User: Which surface of the target does this 63-residue minibinder cover? The target is the pentacotripeptide-repeat region of a PRORP domain-containing protein from Selaginella moellendorffii.

Target: MPVRNLVSWTSIVAGYAWNGHGQKSTEMFRAMELQGEIPDEISFVNVLTGCSHGGLLRRGWVYFQSMQRDYSLSPGKEHYCCLLDLLARSGRLDEAEDLLASMPFAPDEVACKTVLAACGIYRDLERAIRVADVVLDDHAGSSDCYLLLRNIFCEV

Starting binder: MSEEEIKREAERAALEIAKAVQRRLQQGGEPLEEDKERFERLMDLLEANDSEAIAEFLEELNR

Co-folded model of the target and the binder:
């Protein structure tokens, strides 16, 4: 087997992750680890994206935790957003809301919109109101979050 | 009131209407038609970003 460097492995993992082959992206990430290459923050964004697109919730959590535990990498905004998207797409809205609340930084407009959009899909008006309430308290009214709330409200 | 404060007041008003709608649904009722109309009006005004029209509508809501 040809030896690959981290740049080549990151490209392969990204290629599968962003083209709808989430399972294969996790397999290539493992192959990278087995060859002794040390994943970096970008490698983890790519594999978490693959998990999010592939609905691989358990694996997504394992990779997220292993960043800090096994590789001494602190998960950043992009890593939290990937996991948040995975939870939201999976209908785990209580876990998504909890993750949004526990982030070590102020959630941005994108993170809040991710949860609100999922509330529309799963018709969770109660949660949408709660999340929108937090956004209005923490974010000056420059956000388009009211449009997502409008879409949910149309279903009542 | 600044334009930003007016927009924030409109967003709060819309959220209060949504809360009232949620309370009626929880009680087994249906949303009031006037609450639906007021919510949609606020959404239209926020999208248009017309602070003067927003302020006028907020005055009407306080009657």
């Amino acid at each position: 087997m040809p030896v690959r460097n981290l740049v080549s492995w990151t490209s392969i993992v990204a290629g599968y992750a962003w083209n709808g082959h989430g399972q294969k992206s996790t397999e290539m990430f493992r192959a990278m680890e087995l060859q002794g290459e040390i994943p970096d923050e970008i490698s983890f964004v790519n594999v978490l994206t693959g998990c999010s697109h592939g609905g691989l919730l358990r694996r997504g959590w394992v990779y997220f935790q292993s960043m800090q535990r096994d590789y001494s990498l602190s998960p950043g905004k992009e890593h939290y957003c990937c996991l948040l998207d995975l939870l939201a797409r999976s209908g785990r809205l209580d876990e998504a809301e909890d993750l949004l609340a526990s982030m070590p930084f102020a959630p941005d407009e994108v993170a809040c919109k991710t949860v609100l959009a999922a509330c529309g899909i799963y018709r969770d008006l109660e949660r949408a109101i709660r999340v929108a309430d937090v956004v209005l308290d923490d974010h000056a009214g420059s956000s388009d979050c009211y449009l997502l709330l409008r879409n949910i409200f149309c279903e009542v | 009131m600044s334009e930003e404060e007016i927009k924030r007041e409109a967003e709060r008003a819309a959220l209060e209407i949504a809360k009232a709608v949620q309370r009626r649904l929880q009680q087994g009722g249906e949303p009031l038609e006037e609450d639906k109309e007021r919510f949609e009006r606020l959404m239209d005004l926020l999208e248009a970003n017309d602070s003067e029209a927003i302020a006028e509508f907020l005055e009407e809501l306080n009657r």

Model: It covers a mostly helical surface near the target's C-terminus. Binder helix 1 lies along the target's E126, I129, D133 and L136, while helix 2 meets its Y146, L149 and R150. Both reach target F153. The structures and binding effects here are model predictions, so experiments might show something different.

User: Is the variant with K7M and F39N a stronger binder than the starting design?

Model: No, it is predicted to be weaker. K7 on helix 1 only grazes target G141, but F39 on helix 2 rests against target L149, R150 and F153. The variant cannot be placed reliably. Trading a phenyl ring for a small polar amide is the likelier cause, though the mutations are not separated.

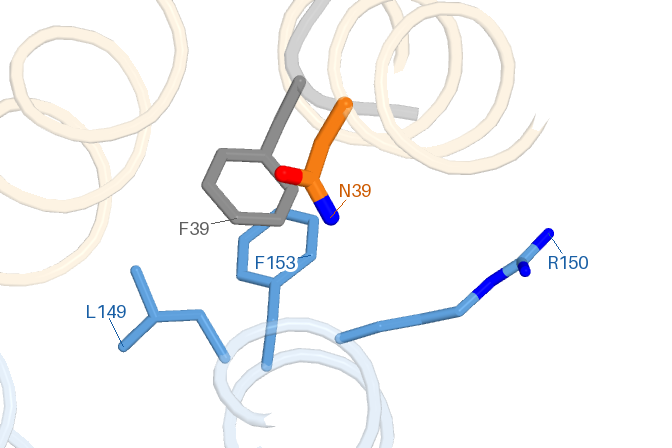
F39N beside target L149, R150 and F153, with the old side chain gray, the new one orange and target residues blue. Here and below, any dashes link polar atoms that lie close in one sampled model; the discussion ignores those that don't recur across predictions.

User: E11K: keep or toss, binding-wise?

Model: Keep; predicted binding improves. On helix 1, lysine retains glutamate's contact with target L136 and also reaches target Y146. Its longer chain may help, as may a positive charge near the target's aspartates. This design becomes the running best.

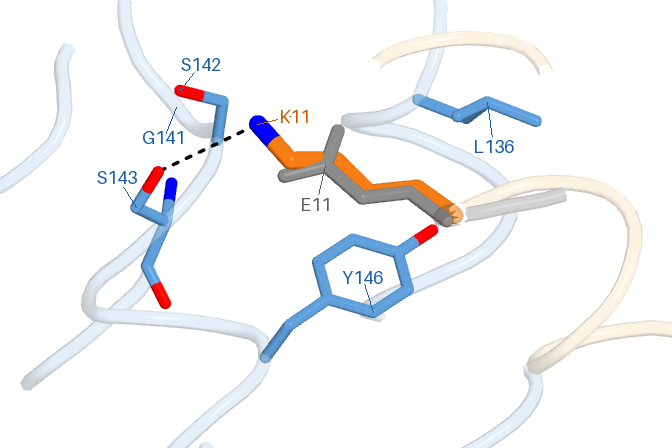
E11K with target L136, G141, S142, S143 and Y146.

User: Is binding worse or better with Q22R?

Model: Neither; it is predicted to be about unchanged. Arginine lies against target E126 and I129, as the helix 1 glutamine does, and forms no salt bridge despite its charge. Contacts shift elsewhere without net benefit, so Q22 stays.

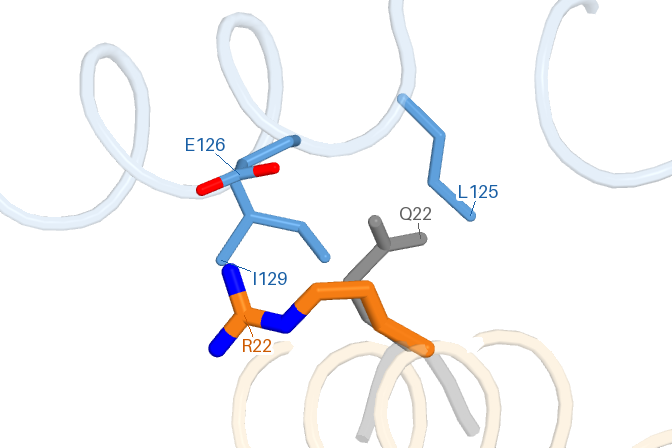
Q22R with target L125, E126 and I129.

User: Verdict on E47I?

Model: Beneficial, by prediction. This helix 2 position exchanges a salt bridge to target R150 for packing against target S143, Y146 and L147. Covering that largely nonpolar patch is probably worth more than the charge pair. E47I joins E11K in the running best.

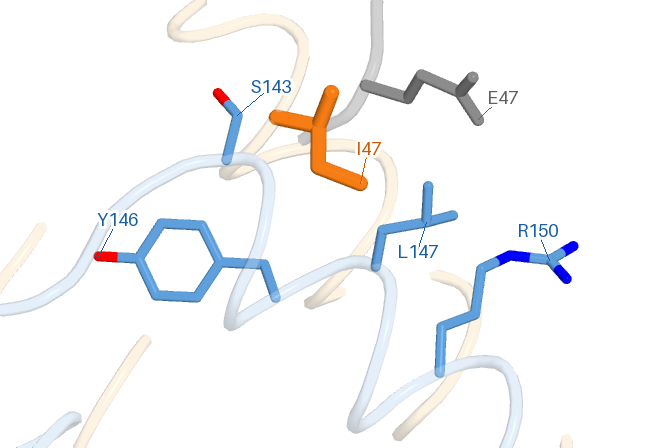
E47I among target S143, Y146, L147 and R150.

User: Will the target be bound less tightly after K36A and F39M?

Model: Yes, far less tightly in the model. On helix 2, alanine loses lysine's hydrogen bond to the backbone of target V156. Methionine keeps phenylalanine's contact with target F153, but touches target C154 instead of L149. Either loss could contribute.

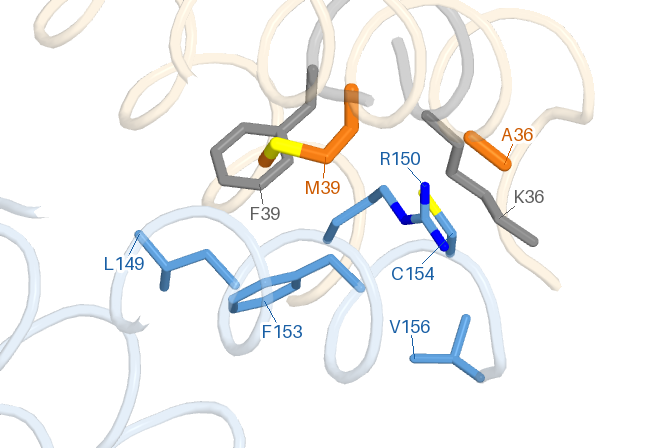
K36A and F39M with target L149, R150, F153, C154 and V156.

User: If M43Q were the only difference from the running best, would binding remain the same?

Model: No, it is expected to decrease sharply. M43 on helix 2 nestles against target Y146, L149 and R150, whereas glutamine keeps only R150. Binder I47 also loses target S143 and Y146. A polar amide seems a poor substitute for methionine's greasy chain.

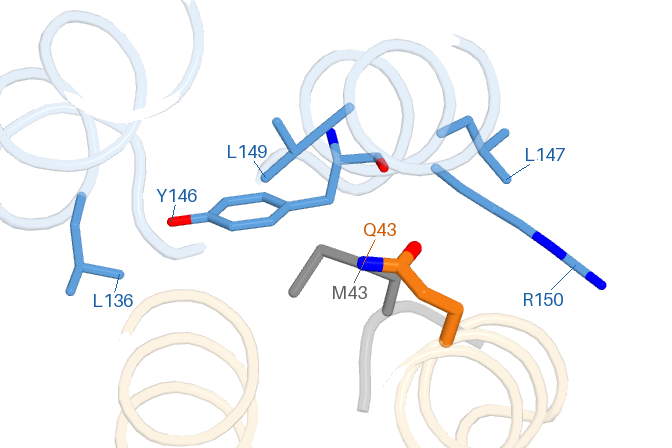
M43Q among target L136, Y146, L147, L149 and R150.

User: Is the A18V variant a stronger binder than the running best?

Model: No, the two are predicted to be roughly equivalent. On helix 1, valine keeps alanine's contacts with target I129 and F153 and adds A132. There appears to be room for a little more nonpolar bulk but no reward, so A18 stays.

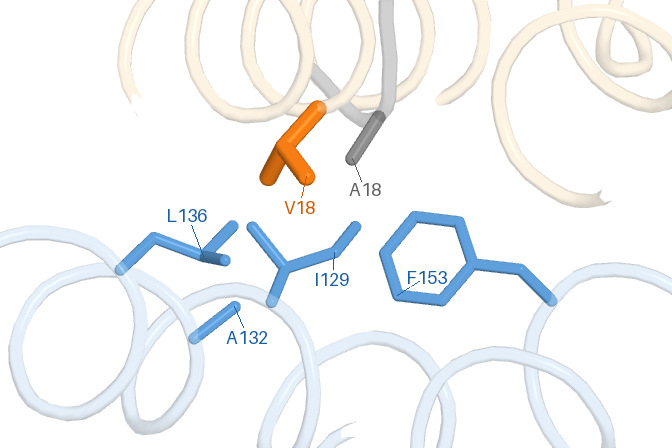
A18V with target I129, A132, L136 and F153.

User: K36W with F39I: keep or toss?

Model: Toss; computed binding worsens greatly. The original lysine bonds to the backbone of target V156, and the phenylalanine covers target L149 and F153. The variant's placement is too uncertain to assign new contacts. Bulky tryptophan, loss of the flat ring at 39, or both may spoil the fit.

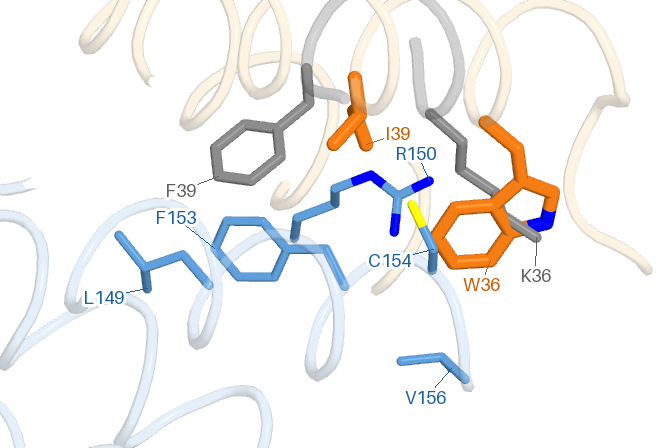
K36W and F39I with target L149, R150, F153, C154 and V156.

User: Is binding worse or better with K36R?

Model: Neither; the prediction hardly moves. Arginine, also long and positive, makes the same hydrogen bond as lysine to the backbone of target V156. The running best keeps K36.

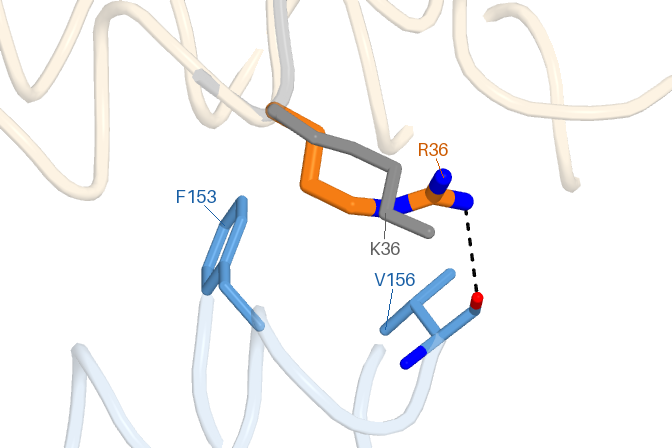
K36R beside target F153 and V156.

User: Verdict on L46I?

Model: Neutral, as modelled. Both isomers lean on target Y146 from helix 2, suggesting that this contact tolerates different branching. The mutation is not carried forward.

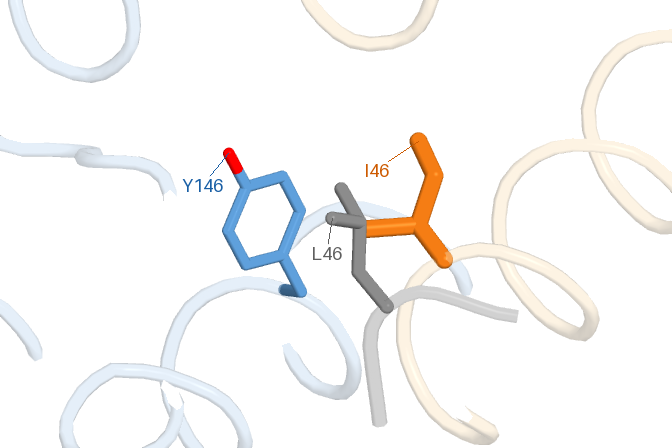
L46I beside target Y146.

User: Will the target be bound less tightly after L15G?

Model: Yes, less tightly, according to the prediction. L15 on helix 1 rests on target D133, while glycine merely brushes target I129. Neighboring contacts rearrange, with binder Q22 leaving target I129. Glycine removes the side chain and may also loosen the helix.

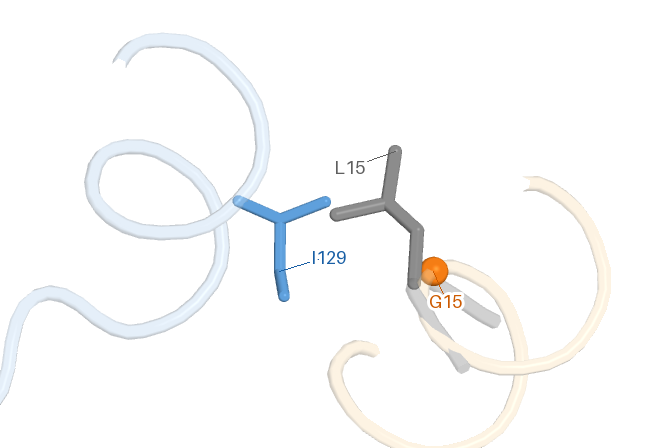
L15G near target I129, with the old binder laid onto the new pose.

User: If K36I were the only change, would binding remain the same?

Model: Yes, predicted binding stays about the same. Isoleucine cannot make lysine's hydrogen bond to target V156, but it sits against that residue and target F153. Nonpolar contact may compensate for the bond. K36 stays.

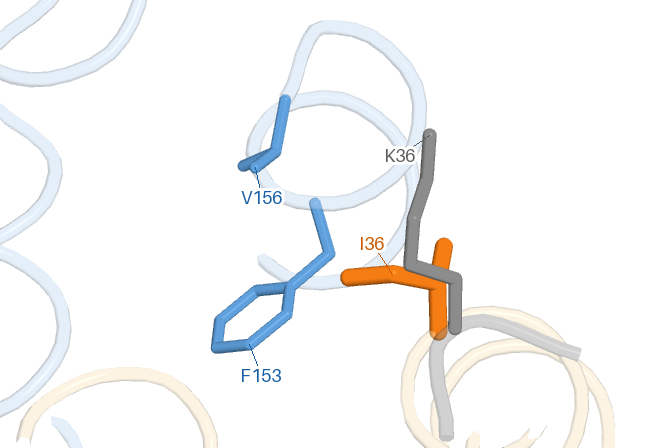
K36I beside target F153 and V156.

User: Is the design with F39Y and E40R stronger than the running best?

Model: No, about equivalent in the model. Tyrosine preserves the ring's contacts with target L149 and F153, adding R150 and C154. Next door on helix 2, arginine touches target R150 as glutamate does, and also reaches C154. Retaining an aromatic ring may explain the tolerance, although the mutations could offset each other. Neither is kept.

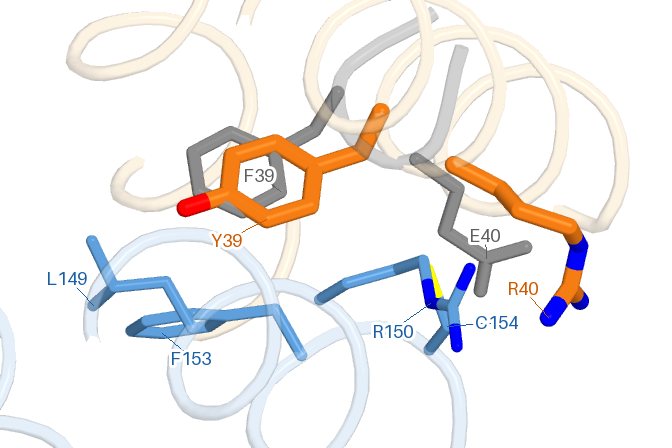
F39Y and E40R with target L149, R150, F153 and C154.

User: L15F: keep or toss?

Model: Toss; modelled binding worsens. Phenylalanine adds target I129 and A132 to leucine's contact with D133. However, binder K11 loses target L136, and binder Q22 loses target I129. The larger ring may gain its contacts at its neighbors' expense.

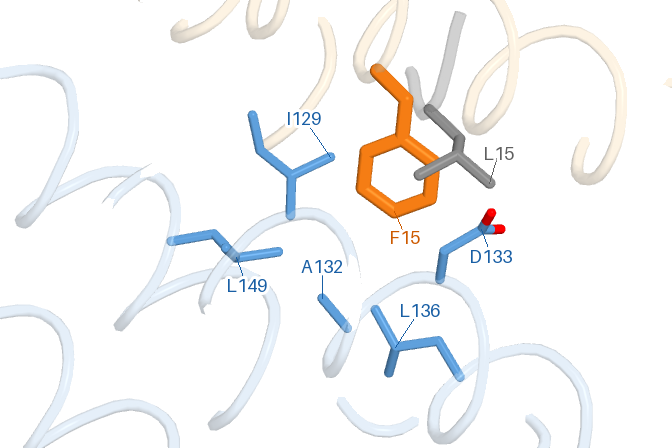
L15F among target I129, A132, D133, L136 and L149.

User: Is binding worse or better with L25Y?

Model: Neither; computed binding is similar. This helix 1 position switches from target V156 to target L125, and binder K36 loses its hydrogen bond to the target backbone. The gain and losses may balance, and L25 stays.

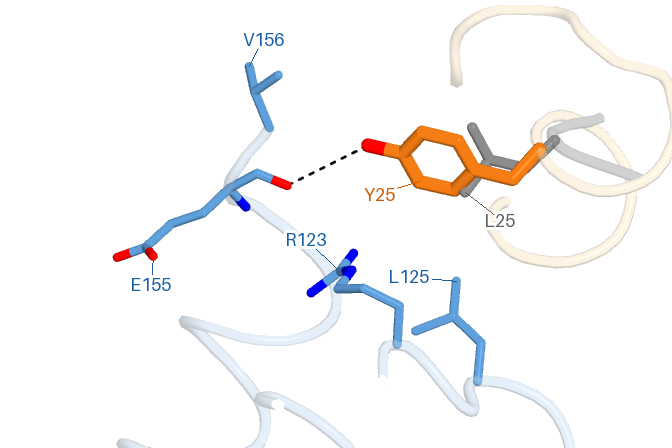
L25Y with target R123, L125, E155 and V156, with the old binder laid onto the new pose.

User: Verdict on K11L plus L15Y?

Model: Highly detrimental, by prediction. Leucine at 11 touches target L136 and Y146 but cannot make the hydrogen bond to Y146 that lysine forms in the running best. Tyrosine at 15 gives up leucine's contact with target D133 and finds no lasting partner. Both mutations may contribute.

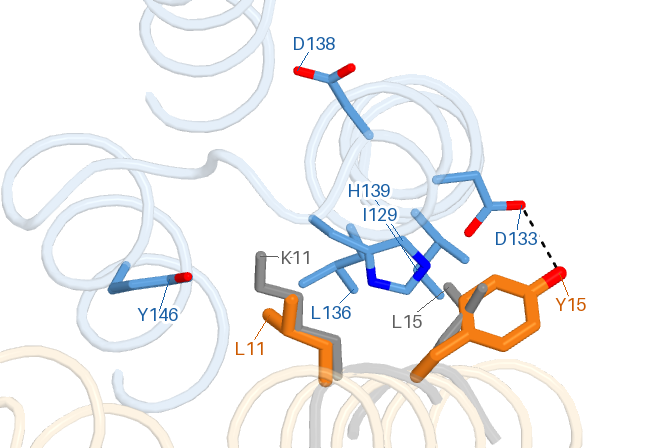
K11L and L15Y with target I129, D133, L136, D138, H139 and Y146.

User: Will the target be bound less tightly after A18E?

Model: Yes, much weaker binding is predicted. Alanine fits against the target's nonpolar I129 and F153. Glutamate loses F153 and lies against target L125, E126 and I129, bringing its negative charge close to that of E126. Repulsion and the cost of partly burying a charge are plausible causes.

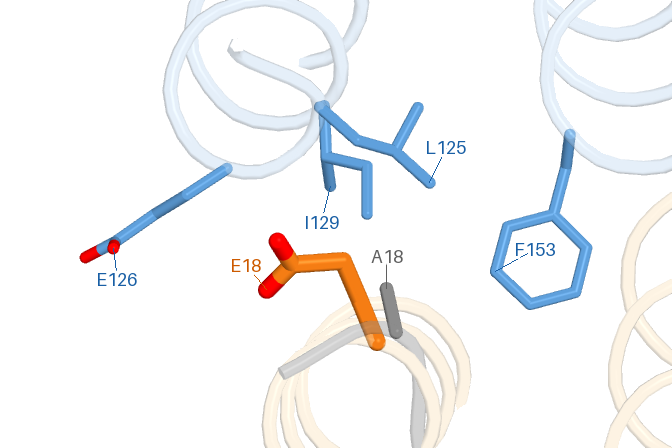
A18E with target L125, E126, I129 and F153, with the old binder laid onto the new pose.

User: If Q22Y and E40G were the only differences, would binding remain the same?

Model: No, it is expected to increase. Tyrosine keeps glutamine's contacts with target E126 and I129 and extends to L125. Glycine only skims target R150 and C154, where glutamate rests against R150. Elsewhere, binder R8 gains a salt bridge to target D138. The ring's broader coverage may help, but neither mutation can be credited alone. Both enter the running best.

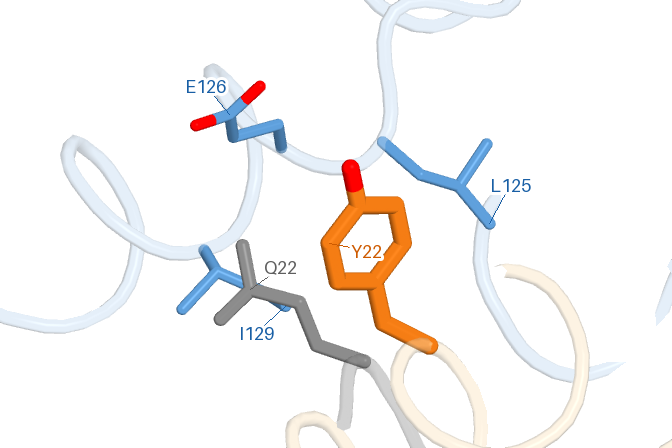
Q22Y with target L125, E126 and I129.

User: Is the M43E variant a stronger binder than the running best?

Model: No, it is predicted to be far weaker. Methionine contacts target Y146, L149 and R150, while the variant has no dependable bound arrangement. Even with that arginine nearby, a carboxylate probably pays too much for shedding water in this largely nonpolar site.

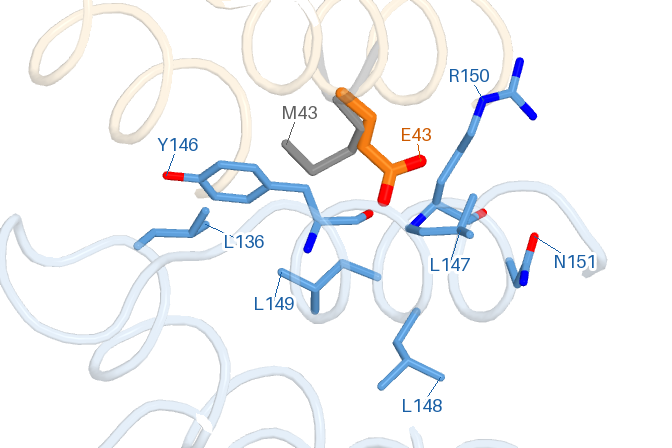
M43E with target L136, Y146, L147, L148, L149, R150 and N151, with the variant laid onto the earlier design's pose.

User: Which design is best overall?

Model: The one carrying E11K, Q22Y, E40G and E47I. Its predicted binding is far better than the starting design's, and its interface is modelled with confidence.

Final binder: MSEEEIKREAKRAALEIAKAVYRRLQQGGEPLEEDKERFGRLMDLLIANDSEAIAEFLEELNR

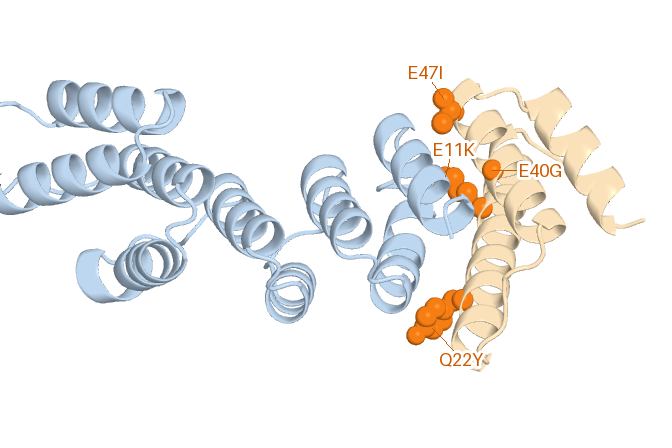
The whole final complex, with the target pale blue, the binder pale orange and side chains that differ from the start as orange spheres.

User: What does this target want from a binder?

Model: The predictions favor a nonpolar face on helix 2: methionine at 43 against target Y146, L149 and R150, isoleucine at 47 against target Y146 and L147, and probably an aromatic ring at 39 against target L149 and F153. Every design lacking that ring fares worse, though each carries another mutation. Alongside them, binder D44 pairs with target R150.

On helix 1, they favor lysine at 11, which ends up paired with target D138, leucine at 15, and a small nonpolar residue at 18. Tyrosine at 22 is favored in combination with glycine at 40. Binder positions 25, 36 and 46 tolerate the single mutations tried without improving.

The predictions argue against polar or charged replacements at 43, glutamate at 18, glycine or bulky rings at 15, and giving up the ring at 39.